# A nanobody against the ribonuclease P protein: interface review

The starting design is a 119-residue nanobody (VHH) modelled against the protein component of ribonuclease P from Alphaproteobacteria.

Target sequence: MIKAPETLTKRSDFVKLNKGGKHVRAAFVIRFDRNDIGWPRIGITASKKIGNAVARNRAKRRLRAAIRACHPKLMGKAIDINIIARTNILDIAHADLIQDLTACFDLIGGESA

Starting design: EVQLVESGGGLVQPGGSLRLSCAASGFTIRSALMSWVRQAPGKGLEWIGRISDGGDTAYNPSLKSLVTISRDNSKNTLYLQMNSLRAEDTATYYCARVEFRDYQFRMIWGQGTTVTVSS

The two are predicted to dock like this:
């Protein structure tokens, strides 16, 4: 069995992403970089800056829904991505969140292809 | 229980061709994103290609002319056709189901089949 991590969990994964690409939008920041495993890995970060546990869980749920809608754009790409919630995640309309994330995934796919 | 079993590896001469199989059980490959990946001795993972649930394929550009991914939905089996094999194609070849579950990409791996390209 291959021992490639299924998700972004190692400190070294995040250190690598901090040296990689970055896109900033109203509700999130995306950090991304190539990986050696050949499929996408997506992480979500919601810090205490977002609010209490209820607010952070809502931020994560909103990002997860957007990722579900947008994930096909990453298929066939060897990309690690961390999506970091910004406070606007609690207020942004769902359609706008999807639009922003889709645009970012298109840029990542086009630039890294 | 989801399982993937690769077969068809072995010793092959340079310039030869080989078709690897990946038998799937516990799910229907028609509705899944499937991928082939290889690992040469002492090297990292190298993605070969994938086939979507709609049947669309995409390949690692460096391997595109040498490989073809196909499937037989009635046998629930994924295939990797490799042509014009060279010594650097010696590796363990894995099929994988790529799924999106719990809002993350997840991989279910086979055990791998070893291909040795040698005179």
């Amino acid at each position: 069995m291959i021992k490639a991590p299924e998700t972004l969990t190692k400190r070294s994964d995040f250190v690598k992403l901090n040296k990689g690409g970055k896109h900033v939008r109203a509700a999130f920041v995306i950090r991304f970089d190539r990986n050696d495993i050949g499929w996408p890995r997506i992480g979500i970060t919601a810090s205490k800056k977002i609010g209490n546990a209820v607010a952070r869980n809502r931020a994560k749920r909103r990002l997860r829904a957007a990722i579900r809608a947008c994930h096909p754009k990453l298929m066939g790409k060897a990309i690690d991505i961390n999506i970091i919630a910004r406070t606007n995640i609690l207020d942004i309309a769902h359609a706008d969140l999807i639009q922003d994330l889709t645009a970012c995934f298109d840029l990542i796919g086009g630039e890294s292809a | 229980e989801v399982q993937l079993v690769e077969s068809g590896g072995g010793l092959v001469q340079p310039g030869g061709s080989l078709r690897l199989s990946c038998a799937a059980s516990g799910f229907t490959i028609r509705s899944a994103l499937m991928s082939w990946v290889r690992q040469a001795p002492g090297k990292g993972l190298e993605w070969i290609g994938r086939i979507s649930d709609g049947g669309d394929t995409a390949y690692n550009p460096s391997l595109k002319s040498l490989v073809t991914i196909s499937r037989d939905n009635s046998k629930n089996t994924l295939y990797l056709q490799m042509n014009s094999l060279r010594a650097e194609d010696t590796a363990t070849y894995y099929c994988a189901r790529v799924e999106f579950r719990d809002y993350q990409f997840r991989m279910i791996w086979g055990q791998g089949t070893t291909v040795t390209v040698s005179s």

Numbering is sequential along each chain and follows no antibody scheme. The binder's CDR3 lies across a helical stretch of the target, from R64 to M75, and reaches target E6, T7, W39, P40 and I42. CDR1 meets target M75, CDR2 meets target G76, and the framework rests against target I2, A4, G38 and W39.

All structures, and all gains and losses in binding, are computational estimates rather than measurements. Each mutant is built on the best design so far, called the template, and compared with it.

## The helical face and M75

The first mutant is F100→L. In the template, F100 of CDR3 lies against target I67, R68 and H71. After this mutation, the binder is predicted to hold the target far more loosely than the template does. No reliable pose emerges. Leucine is still hydrophobic, so the loss suggests that the site needs the size or flat face of the ring.

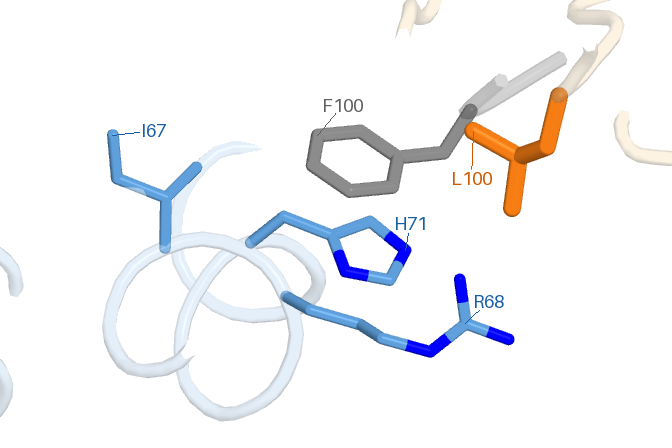
Binder F100→L beside target I67, R68 and H71, with the old side chain gray, the new one orange and the target's residues blue. Dashes in these pictures mark polar contacts in a single prediction; some don't hold up in repeat predictions, and the text doesn't count them.

L33→F changes a CDR1 residue that rests on target M75. Set against the template, this mutant is predicted to bind more tightly, and it becomes the new template. F33 keeps the contact with M75 and adds target G76. The broader side chain probably covers more of the end of the helix, where glycine leaves the backbone accessible.

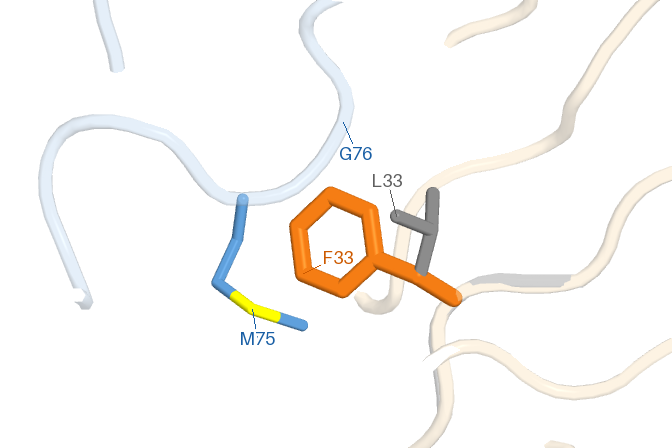
Binder L33→F with target M75 and G76.

F100→I puts isoleucine in place of the ring that meets target I67, R68 and H71. This is expected to leave the binder holding the target much less tightly, and the mutant has no dependable placement. As with leucine, a branched aliphatic group seems a poor substitute for an aromatic face beside arginine and histidine.

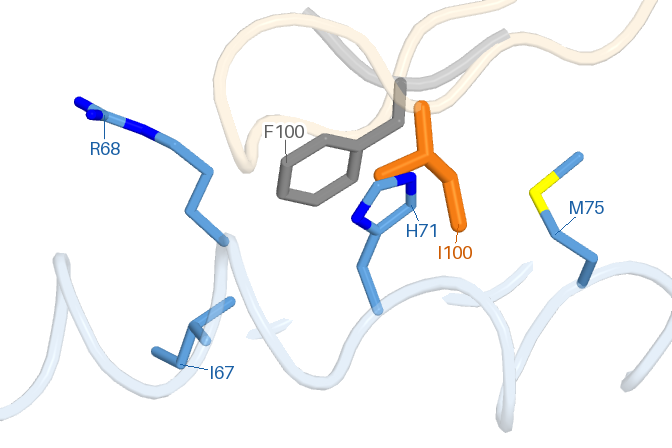
Binder F100→I with target I67, R68, H71 and M75.

## The I42 strand and the G38 loop

Q104→Y alters a CDR3 glutamine that touches target T7 and hydrogen-bonds to the backbone of target I42. After the mutation, the modelled hold is far looser than the template's, and the binder's position is uncertain. Tyrosine may be too bulky here, and its hydroxyl is unlikely to sit where the glutamine amide does.

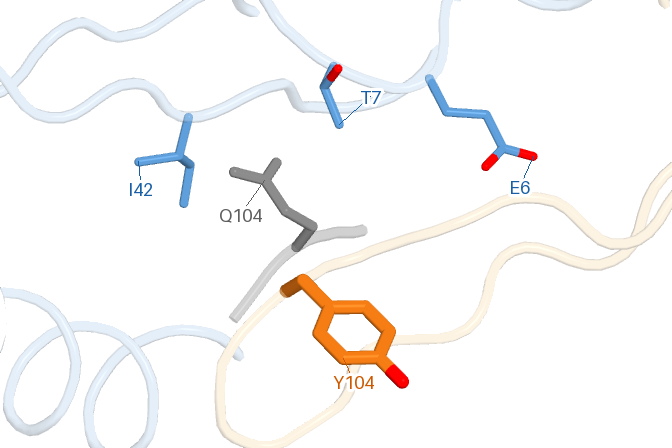
Binder Q104→Y with target E6, T7 and I42.

R30→S/S35→T changes two CDR1 residues. Binder R30 has no lasting contact with the target, and S35 only grazes target G38. Compared with the template, the double mutant binds more tightly in the prediction, so both mutations are carried forward alongside F33. Neither S30 nor T35 makes a persistent contact with the target. The contacts therefore do not explain the gain, and neither mutation can be credited alone.

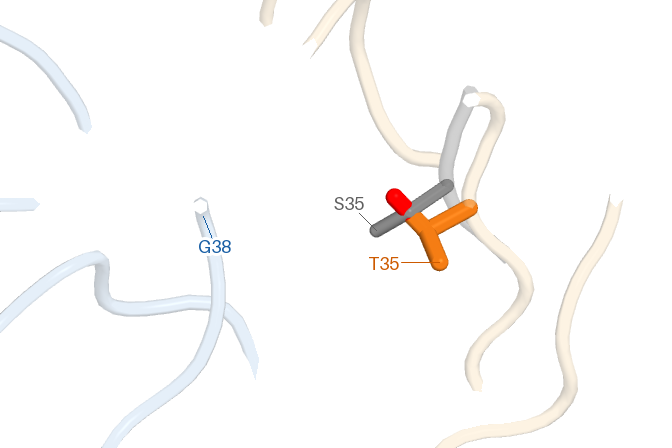
Binder S35→T with target G38.

## CDR3 along the helix

V98→E puts a charge at a CDR3 position where valine sits against target M75. The mutation is expected to leave the binder less tightly bound. It adopts a different pose, in which E98 forms a salt bridge with target R68 and both touches and hydrogen-bonds to target H71. A carboxylate probably suits the nonpolar methionine poorly, and the new polar contacts apparently do not make up for leaving the original arrangement.

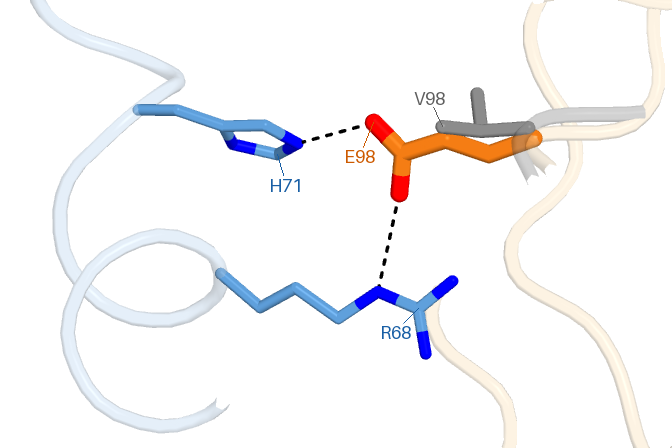
Binder V98→E with target R68 and H71.

Y103→R replaces a CDR3 tyrosine that lies along target R64 and R68. With arginine there, the binder is predicted to grip far more loosely than the template, and no clear pose is found. A tyrosine ring can stack against arginine side chains, whereas another positive charge is likely to be repelled by them.

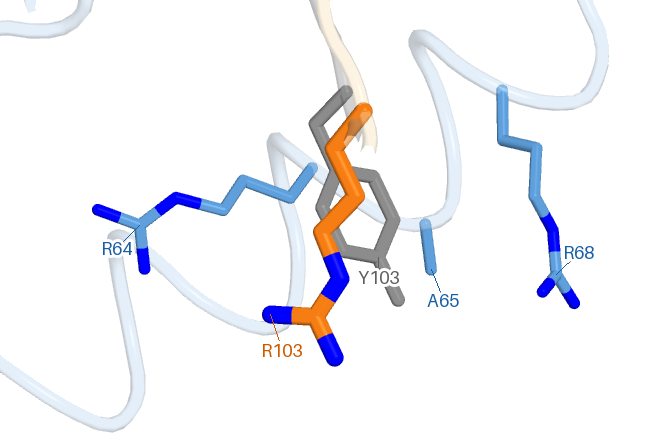
Binder Y103→R with target R64, A65 and R68.

A58→Y/Q104→L pairs a CDR2 position that has no regular target contact with the glutamine that touches target T7 and bonds to the I42 backbone. Versus the template, this mutant is computed to bind more weakly. Y58 reaches A113 at the target's C-terminus, while L104 stays on T7 but loses the hydrogen bond. That loss is a plausible cause and agrees with Q104→Y, although the effect of Y58 cannot be separated.

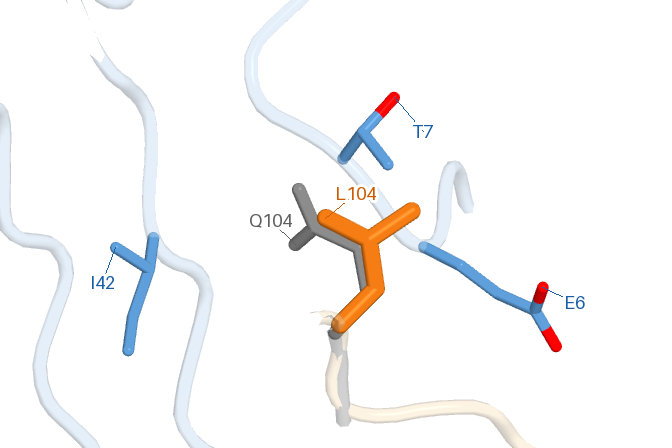
Binder Q104→L with target E6, T7 and I42.

V98→Y/Y103→E changes the valine on target M75 and the tyrosine on target R64 and R68. Together, the mutations are expected to leave the binder attached less tightly. Y98 spreads over target W39, P40, M75 and G76 and hydrogen-bonds to the backbone of target G38. E103 stays against both arginines and forms a salt bridge with R68. These contacts look favorable and do not account for the result. Crowding at binder position 98, loss of the ring at 103, or both could be responsible.

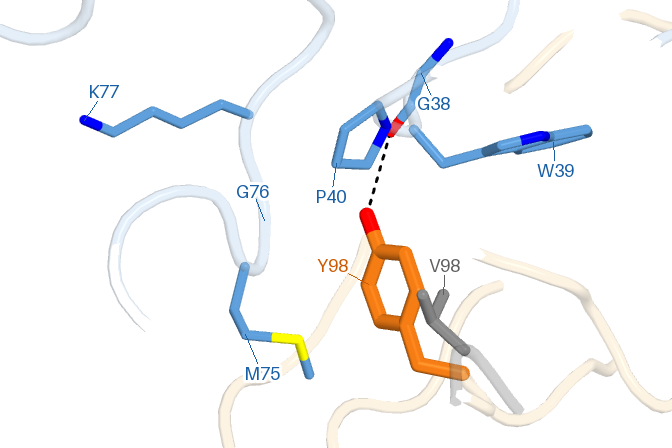
Binder V98→Y with target G38, W39, P40, M75, G76 and K77.

## W39 and the patch around P40

M107→W enlarges a CDR3 residue that leans on target W39 and hydrogen-bonds through its backbone to target E6. After this change, the predicted hold is much looser than the template's. The mutant settles into no trustworthy pose. Flexible methionine can adapt to the target's tryptophan, while a rigid indole may not fit and could pull the binder's backbone away from E6.

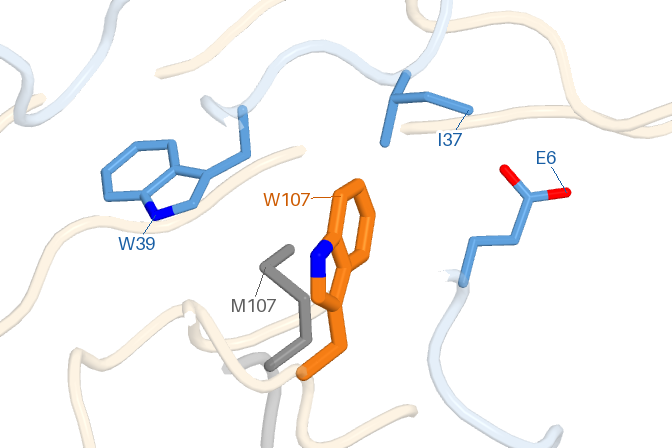
Binder M107→W with target E6, I37 and W39.

F105→S removes a CDR3 ring that sits among target P40, I42, H71, L74 and M75. Next to the template, the mutant is predicted to bind far more weakly, with no well-defined placement. These target residues form a largely hydrophobic site where loop, strand and helix come together. A small polar serine would presumably leave it unfilled.

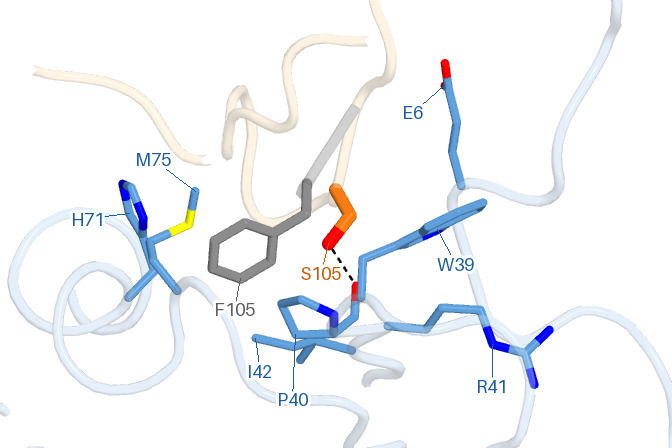
Binder F105→S with target residues including P40, I42, H71 and M75.

## The surface from R64 to G76

F100→T puts a small, partly polar residue where the ring contacts target I67, R68 and H71. The mutation is expected to leave binding far weaker, and no pose can be assigned with confidence. Threonine has neither the reach nor the flat surface of phenylalanine, which fits the reading drawn from leucine and isoleucine.

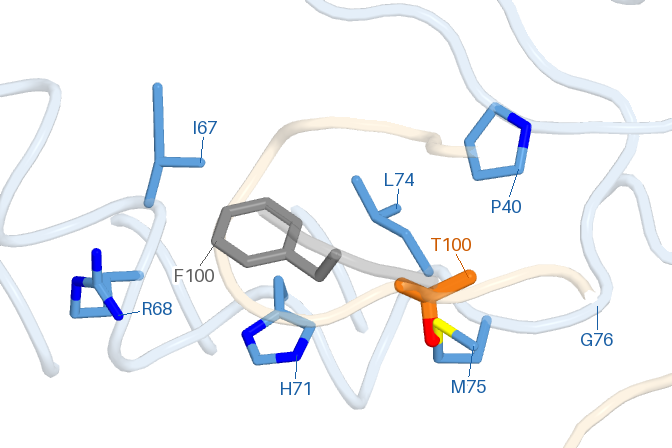
Binder F100→T with target residues including I67, R68 and H71.

F100→L/Y103→Q replaces the ring on target I67, R68 and H71 together with the ring on target R64 and R68. After both mutations, the binder is computed to hold on far more loosely than the template does, and its placement is unresolved. F100→L alone causes a large predicted loss in the starting design, so this pair says little about glutamine at 103.

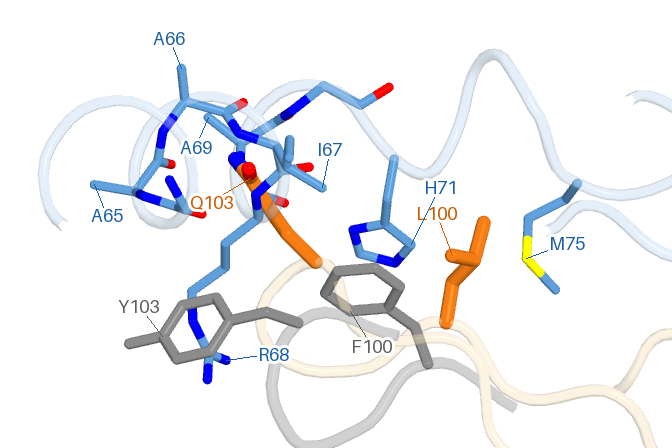
Binder F100→L/Y103→Q with target residues including R64, I67, R68 and H71.

F33→I/Y103→N changes the CDR1 ring on target M75 and G76 and the CDR3 ring on target R64 and R68. Relative to the template, predicted binding is weaker. The binder sits differently, with I33 on target H71 and N103 against target I44 and K60, joined to I44 by a backbone-to-backbone hydrogen bond. Losing rings at both ends of the helical stretch may release the original pose, but neither mutation is isolated here.

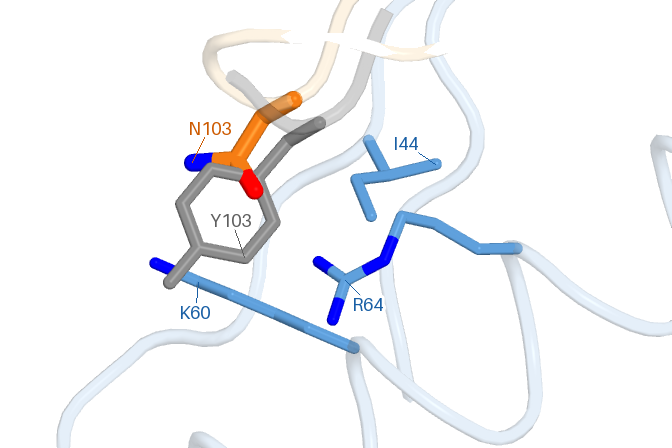
Binder Y103→N with target I44, K60 and R64.

V98→L adds one carbon to the side chain that contacts target M75. This is expected to leave the binder more tightly bound, and the mutant becomes the template. L98 has the same partner as valine, so the gain may come from a closer fit against the methionine. A modest nonpolar extension seems to suit a site where glutamate changes the pose and the much larger tyrosine, tried only in a pair, brings no net benefit.

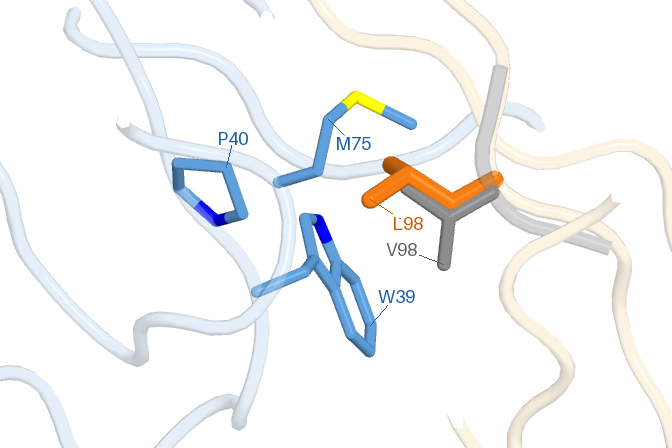
Binder V98→L with target W39, P40 and M75.

F100→L is now made in the template carrying S30, F33, T35 and L98, where F100 still meets target I67, R68 and H71. After the mutation, the binder's predicted hold is far looser than the template's. The pose shifts, and L100 touches R68 and H71 but no longer I67. This suggests that the ring spans the helical site in a way leucine cannot, even with the gains elsewhere.

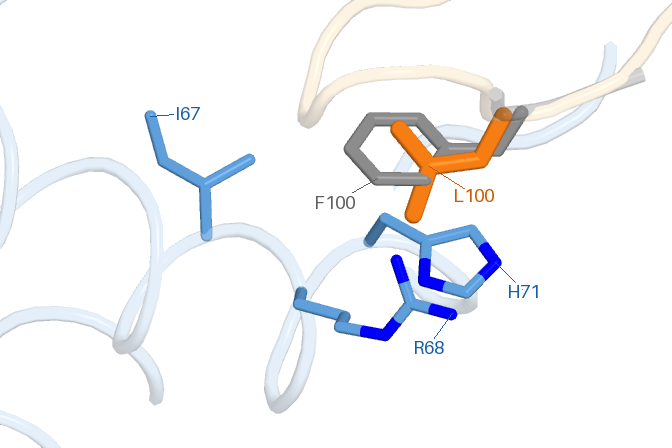
Binder F100→L with target I67, R68 and H71.

F33→L restores the starting residue where phenylalanine covers target M75 and G76. Against the template, this mutant is predicted to bind far more weakly. L33 keeps M75 but loses G76, mirroring L33→F and supporting the inference that the ring's wider coverage matters.

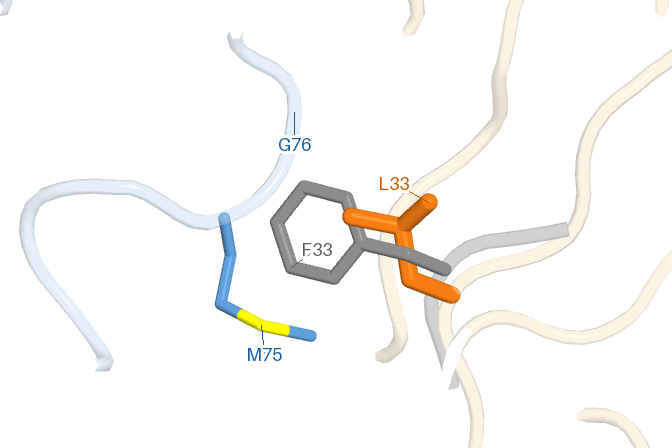
Binder F33→L with target M75 and G76.

## The whole interface

The best design of the series is the template established by V98→L. It differs from the start by R30→S/L33→F/S35→T/V98→L and is predicted to bind far more tightly, with a confidently modelled interface.

Final design: EVQLVESGGGLVQPGGSLRLSCAASGFTISSAFMTWVRQAPGKGLEWIGRISDGGDTAYNPSLKSLVTISRDNSKNTLYLQMNSLRAEDTATYYCARLEFRDYQFRMIWGQGTTVTVSS

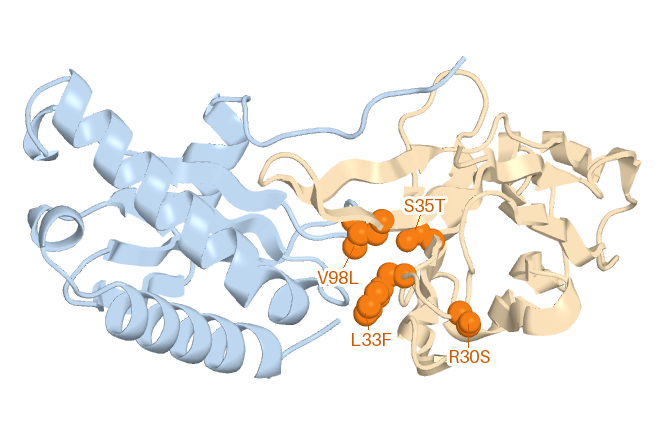
The final complex, with the target pale blue, the binder pale orange and the side chains that differ from the start shown as orange spheres.

The predictions favor a binder that lays aromatic rings along the target's helical face. Binder F105 fills the hydrophobic site formed by target P40, I42, H71, L74 and M75, while binder F100 spans target I67, R68 and H71. Against target R64 and R68, tyrosine is the preferred residue at binder position 103, although only arginine is tested there as a single mutation. Around target M75, the favored pair is a phenylalanine at binder position 33, which also reaches target G76, and a medium-sized nonpolar leucine at 98.

Beside this core, the predictions favor binder Q104 for its hydrogen bond to the target's I42 backbone, and a flexible M107 against target P5 and W39. Binder W47 rests on target I37 and G38, binder W109 on target W39, and binder R50 bonds to the backbone of target G76, but none of these is varied. Binder S30 and T35 are favored as a pair, for reasons the contacts do not reveal.

The models argue against smaller, non-aromatic residues at binder positions 33, 100 and 105, a positive charge at 103, a negative charge at 98, and bulky rings at 104 or 107. They also give no reason to value a new salt bridge for its own sake, since both mutants that gain one with target R68 are predicted to bind more weakly than their template.